Interviewer: Which surface does this nanobody cover on its target, a GIY-YIG nuclease family protein from Flavobacteriales?

The target is: MYYTYVLYSPSLNTFYKGSTNDLESRLYRHNHGYENFTKKGVPWELIWFTQKPTKSDAIKLEFKLKNLSHDRLKAFIIKFNSDINPNVNSTIFFMAVGSNLDEII

The starting binder is: EVQLVESGGGLVQPGGSLRLSCAASDYTFSTYALGWYRQAPGKGREFVAAIDWNGNTLYADSVKGRFTISRDNSKNTVYLQMNSLRAEDTAVYYCAALNPRYLSKMYWGQGTQVTVSS

Computed backbone of the complex, before any changes:
């Protein structure tokens, strides 16, 4: 059982995309400084995930998500809202998807 | 489609207060997370405050203790009470609404100008 996931850091106002066979263990590692790419942005919130039958399928989706613009990533995670982490605070999700927006002018 | 209309912006001296209102046109208002973003000239849009359908709130660190978000479901309105205003609070304030279970995107108002100047 494999997962593709999206984390949000309120302090960095940015997303992290990954894949794993154990979401709980991976989120712990991100939030306790065991991952070099994410240790500056603690705490990280798991705002979206989906299950994939194989590691290869999870990595393919991860790669797709990493190539999306911020706006397209936000549209994607709103559109596929049935895979939103049910434990995420809805105000954190609101903050995440409203961030890093277009210039008004 | 949801329409959001902000009001209550204006010119105020440092240390002053303003209350922003955002009226929504949607009958299902009680099901939304609502909040406020702001954009100062030459800067990106930044999060200010949010309130969800259960009344849980979240504030940006820069406004904690000075700003209060609230909602009145009978009036389909979300409010931002802004106290102890500072020059750095000068921005266009945007109301926004989202329900990830029912909406395919975040909806935005047109914005209201807040200017804090002596």

Designer: A largely hydrophobic, partly helical stretch near the target's C-terminus, including Thr91, Phe93, Phe94 and Met95. Nanobody numbering here is sequential. Nothing has been measured: all structures and effects on binding are computed.

Interviewer: How does Ala50Ser/Ser104Gly/Met106Trp affect affinity?

Designer: Predicted affinity increases, so this becomes the parent sequence. In CDR3, Met106 touches target Phe94, Val97 and Gly98; the broader tryptophan also reaches Ile78 and Phe93. In CDR2, Ser50 adds a hydrogen bond to target Thr91's backbone, while Gly104 remains peripheral. These gains plausibly outweigh two hydrogen bonds lost elsewhere, though the credit cannot yet be divided.

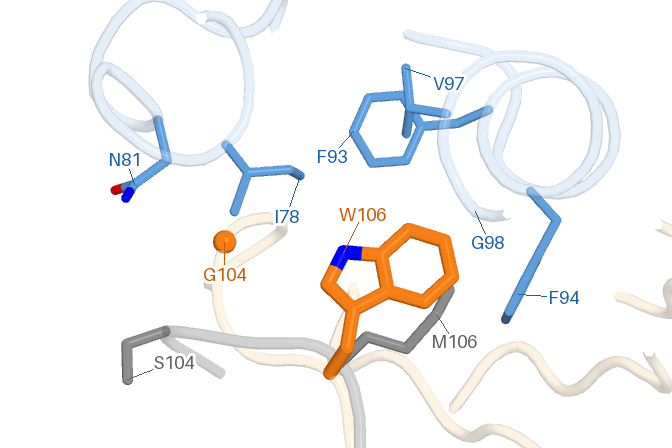
Met106Trp and Ser104Gly near target Ile78, Phe93 and Phe94, with old side chains gray, new ones orange and target residues blue. The close-ups each come from a single predicted structure, whose polar contacts are dashed; a bond that most other predictions lack is treated as absent in the text.

Interviewer: Would you expect Ala33Leu/Leu98Ala to loosen the hold?

Designer: Yes, greatly; the model finds no reliable binding arrangement. In the parent, Ala33 of CDR1 rests against target Phe94, and Leu98 of CDR3 against Phe93 and Phe94. Enlarging one may crowd the site, while trimming the other may leave a gap.

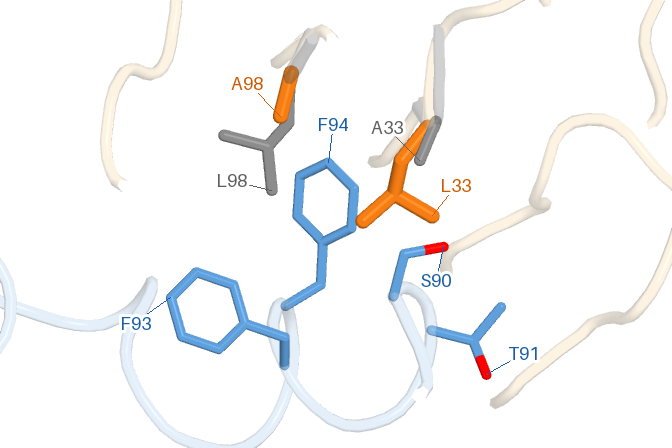
Ala33Leu and Leu98Ala beside target Phe93 and Phe94.

Interviewer: Does Asn56Gly/Trp106Met bind more tightly than the parent?

Designer: No, it is predicted to bind less tightly. Methionine loses target Ile78, Phe93 and Val97, though it picks up Leu101 and binder Arg45 gains a salt bridge to target Asp102. Position 56 in CDR2 only grazes target Thr91 either way, making the missing tryptophan the likelier cause.

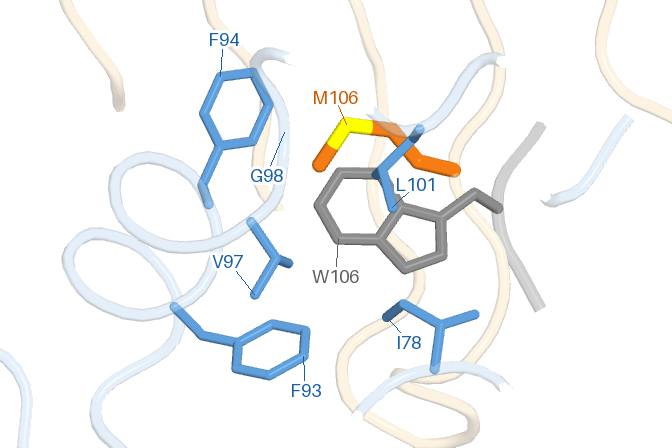
Trp106Met among target Ile78, Phe93, Phe94, Val97 and Leu101.

Interviewer: How would Gly35Asp/Leu98Met/Gly104Met change the interaction?

Designer: It would weaken sharply, with no convincing complex predicted. Gly35 in CDR1 lies near target Phe94, where a charge could be costly to bury. Changing Leu98's aromatic contacts or adding bulk near target Ile78 and Ile84 could also contribute.

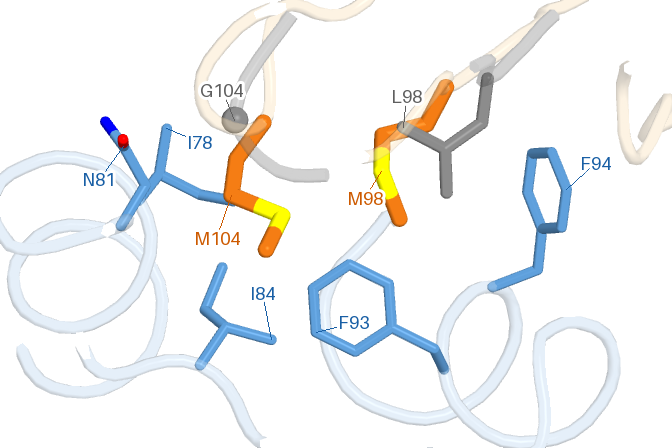
Gly104Met and Leu98Met near target Ile78, Ile84, Phe93 and Phe94.

Interviewer: Is Leu58Gly/Tyr102Val a stronger binder?

Designer: No, far weaker in the prediction. Leu58 in CDR2 covers target Thr91, Ile92 and Met95, whereas glycine merely brushes Thr91. In CDR3, valine gives up Tyr102's hydrogen bond and packing with target Asn81. Either loss could matter.

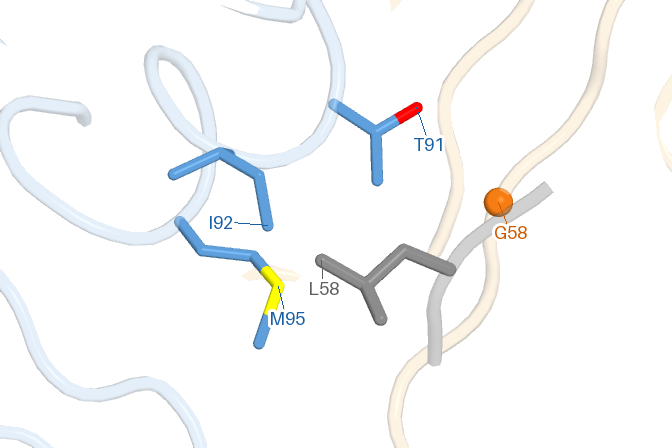
Leu58Gly beside target Thr91, Ile92 and Met95.

Interviewer: Is Pro100Arg/Arg101Asn harmful or helpful?

Designer: Helpful, the model says, and it becomes the parent sequence. Neither CDR3 position contacts the target consistently, before or after. Binder Trp106 gains target Leu101, perhaps through a change in loop shape, but the contacts offer little explanation.

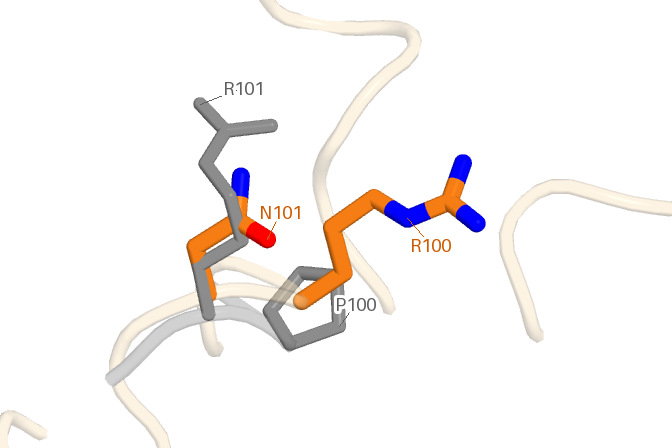
Pro100Arg and Arg101Asn, with no target residue close enough to draw.

Interviewer: What is the effect of Tyr102Arg/Trp106Met on affinity?

Designer: Predicted affinity falls steeply. Methionine keeps target Phe94 and Gly98 but loses Ile78, Phe93, Val97 and Leu101. Tyr102 only skims target Asn81 in this parent, and arginine finds no lasting partner. The shrunken hydrophobic contact is the clearest loss.

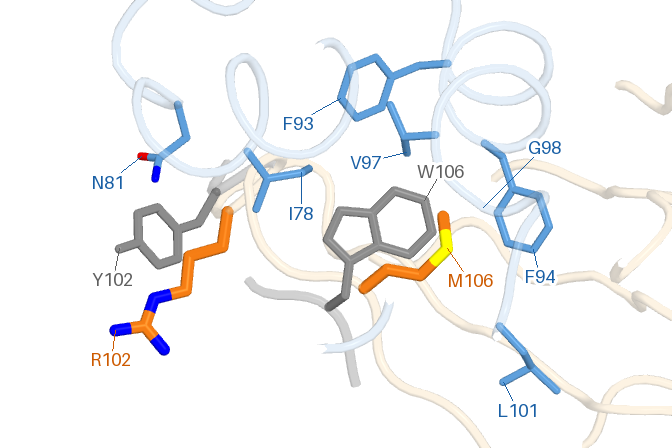
Trp106Met and Tyr102Arg near target Ile78, Asn81, Phe93 and Phe94.

Interviewer: Would Ser50Phe/Ala96Val loosen the hold?

Designer: Yes, severely, and the modelled docking becomes uncertain. Phenylalanine cannot make Ser50's side-chain hydrogen bond to target Thr91. Both Ser50 and CDR3's Ala96 also border target Phe94, where there may be little spare room.

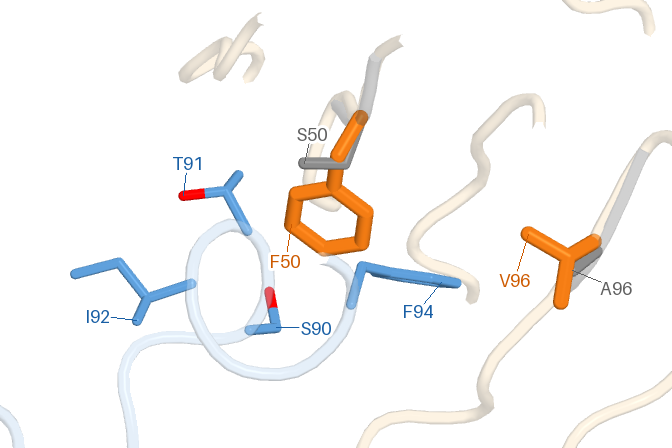
Ser50Phe and Ala96Val beside target Thr91 and Phe94.

Interviewer: On the current parent, does Asn56Gly/Trp106Met bind more tightly?

Designer: No, less tightly again by prediction. Position 56 stays marginal, while methionine retains only target Phe94 and Gly98. Binder Arg45 also loses its hydrogen bonds to target Asn100. Small gains elsewhere apparently cannot replace the tryptophan's broad ring.

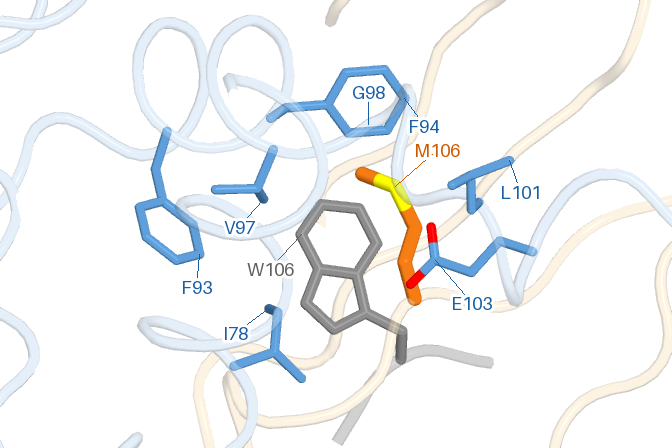
Trp106Met near target Ile78, Phe93, Phe94, Val97 and Leu101.

Interviewer: How would Ala33Ile/Tyr59Ile/Ala97Ile change the interaction?

Designer: The model expects it to weaken greatly and cannot place the binder with confidence. Ala33 contacts target Phe94, CDR3's Ala97 lies near that ring, and CDR2's Tyr59 grazes target Met95. Branched side chains replacing the alanines may crowd the site or distort the binder.

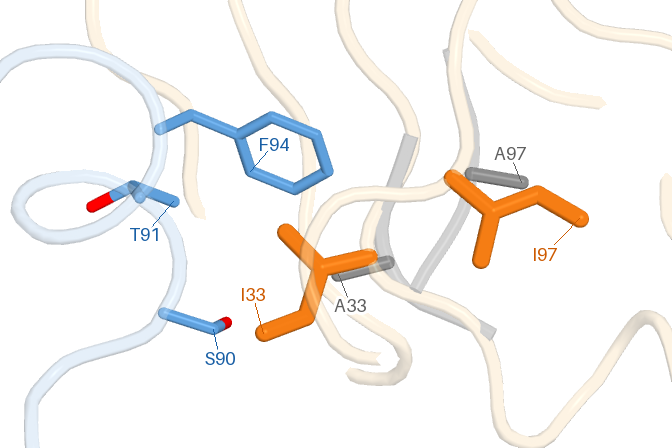
Ala33Ile and Ala97Ile near target Ser90, Thr91 and Phe94.

Interviewer: Is Gly35Asn/Asp52Ser/Leu103Phe a stronger binder?

Designer: No, it is predicted to be much weaker, with no dependable complex. Asparagine adds polar bulk near target Phe94. The other mutations alter Asp52 in CDR2, which lies against target Thr91, and Leu103 in CDR3, against target Ile84. No single cause can be isolated.

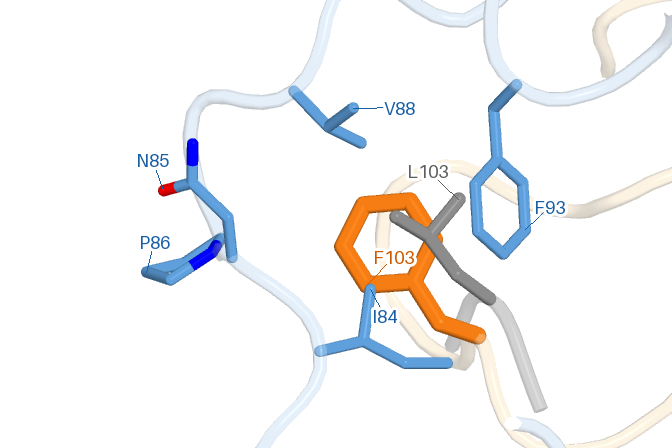
Leu103Phe near target Ile84, Val88 and Phe93.

Interviewer: Is Leu34Ile/Leu58Asn harmful or helpful?

Designer: Very harmful in the model, which settles on no clear binding position. Leu34 in CDR1 hardly meets target Phe94. Asparagine, however, seems a poor substitute for Leu58 against the nonpolar side chains of target Ile92 and Met95.

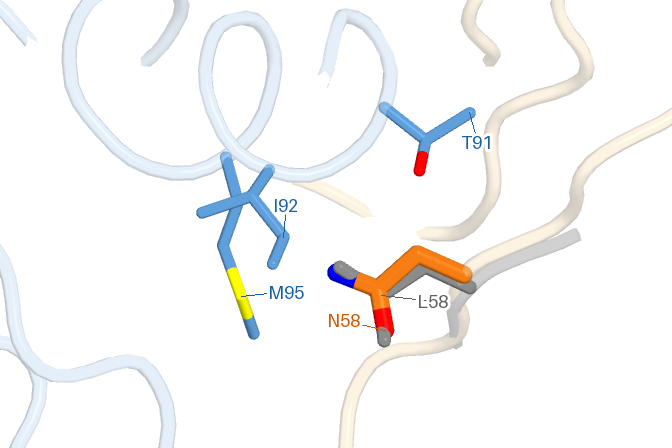
Leu58Asn beside target Thr91, Ile92 and Met95.

Interviewer: What does Leu98Trp/Gly104Pro do to affinity?

Designer: Predicted affinity drops sharply, and no trustworthy arrangement emerges. Tryptophan may be too large for Leu98's place against target Phe93 and Phe94. Proline could also restrict the CDR3 backbone where Gly104 passes target Ile78 and Asn81.

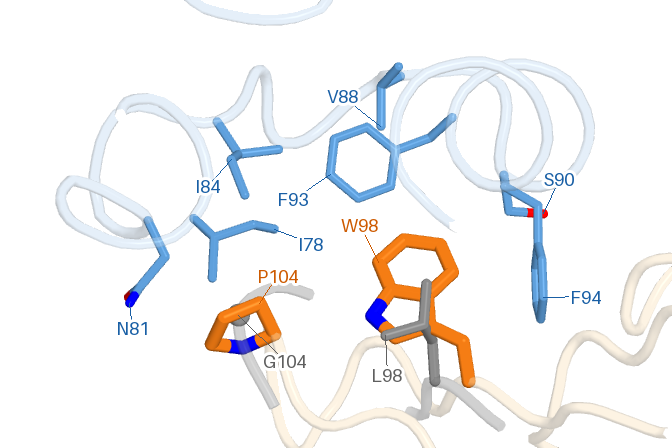
Leu98Trp and Gly104Pro near target Ile78, Asn81, Phe93 and Phe94.

Interviewer: Would you expect Tyr102Asn/Trp106Met to loosen the hold?

Designer: Yes, the predicted hold is far looser. Methionine again gives up target Ile78, Phe93, Val97 and Leu101, and asparagine loses Tyr102's faint contact with target Asn81. Binder Tyr37 and Asp52 gain hydrogen bonds, but Arg45 and Phe47 lose others.

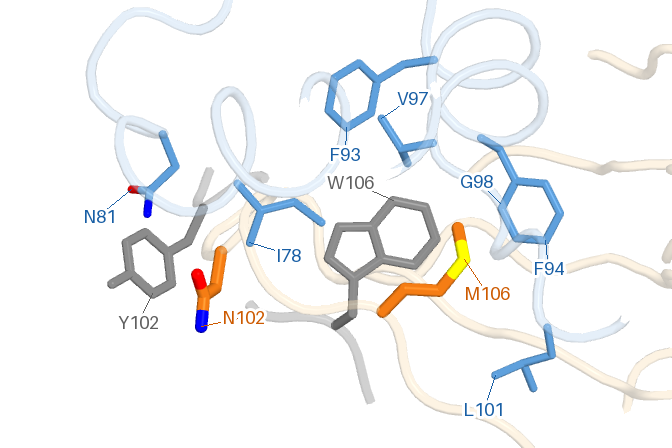
Trp106Met and Tyr102Asn near target Ile78, Asn81, Phe93 and Val97.

Interviewer: Does Leu34Ile/Tyr102Asn bind more tightly than the parent?

Designer: Yes, more tightly by prediction, and it becomes the parent sequence. Ile34 only grazes target Phe94, as leucine does, and Asn102 has no stable target partner, so contacts do not explain the gain. Tolerance of both mutations does point to Leu58Asn and Trp106Met as the liabilities in their earlier pairings.

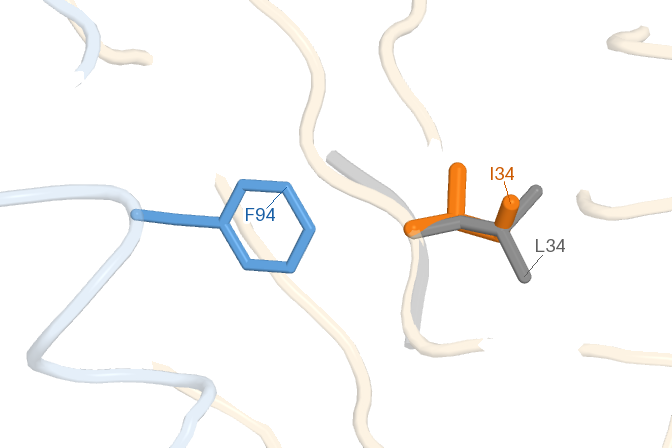
Leu34Ile near target Phe94.

Interviewer: How would Leu58Asp/Leu98Thr/Leu103Arg change the interaction?

Designer: It would weaken drastically, leaving no credible modelled complex. In the parent, Leu58 covers target Ile92 and Met95, Leu98 meets Phe93 and Phe94, and Leu103 meets Ile84 and Phe93. Charged or polar replacements probably suit these oily surfaces poorly.

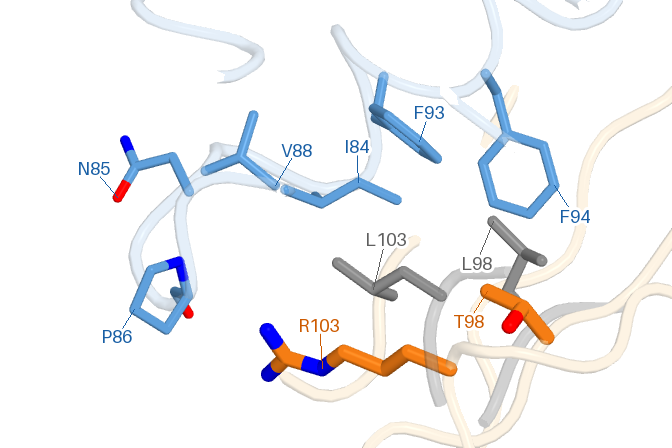
Leu103Arg and Leu98Thr near target Ile84, Phe93 and Phe94.

Interviewer: Is Gly35Ala/Asn56Leu/Thr57Arg a stronger binder?

Designer: No, its predicted binding is far weaker. Ala35 presses against target Phe94, which glycine only approaches. In CDR2, Leu56 brushes target Asn89 and Thr91, and Arg57 loses threonine's slight contact with Thr91. Even one methyl group might crowd Phe94, but the contacts leave the cause unclear.

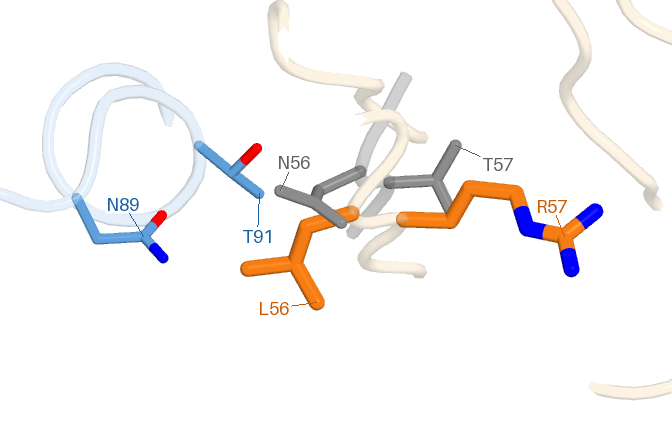
Asn56Leu and Thr57Arg beside target Asn89 and Thr91.

Interviewer: Which design comes out best overall?

Designer: The one carrying Leu34Ile/Ala50Ser/Pro100Arg/Arg101Asn/Tyr102Asn/Ser104Gly/Met106Trp. Its predicted binding is far better than the starting binder's, and its interface is modelled with confidence.

Its sequence is: EVQLVESGGGLVQPGGSLRLSCAASDYTFSTYAIGWYRQAPGKGREFVASIDWNGNTLYADSVKGRFTISRDNSKNTVYLQMNSLRAEDTAVYYCAALNRNNLGKWYWGQGTQVTVSS

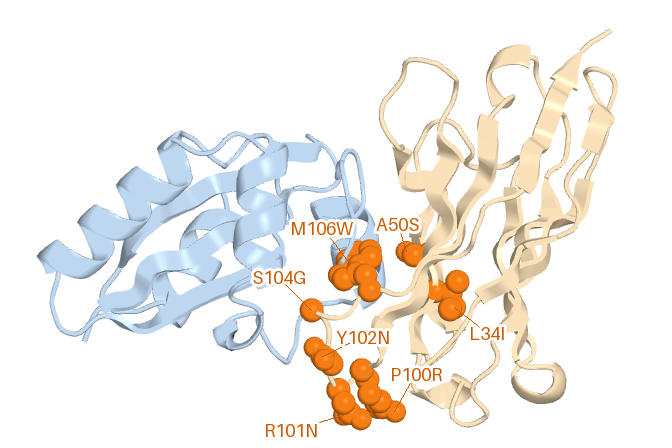
The final complex, with the target pale blue, the binder pale orange and side chains that differ from the start as orange spheres.

Interviewer: What does this target want from a binder?

Designer: The predictions favor close hydrophobic packing around target Phe93 and Phe94. On the binder, that means a broad tryptophan at 106, reaching target Ile78 and Val97 too, and leucines at 58, 98 and 103. Framework residues complete the surface: Tyr37 and Phe47 flank target Phe94, and Arg45 hydrogen-bonds to the target's loop from Gly98 to Leu101.

Near target Phe94, they favor small binder residues: Ala33, Gly35, Ala96, Ala97 and Ser50, which also hydrogen-bonds to target Thr91's backbone. Binder positions 100 to 102 accept polar side chains that make no lasting target contact.

The predictions argue against methionine at 106, shortening the contacting leucines or making them polar, and adding bulk around target Phe94. Because every variant combines mutations, these preferences are inferences, best supported at binder positions 106 and 58.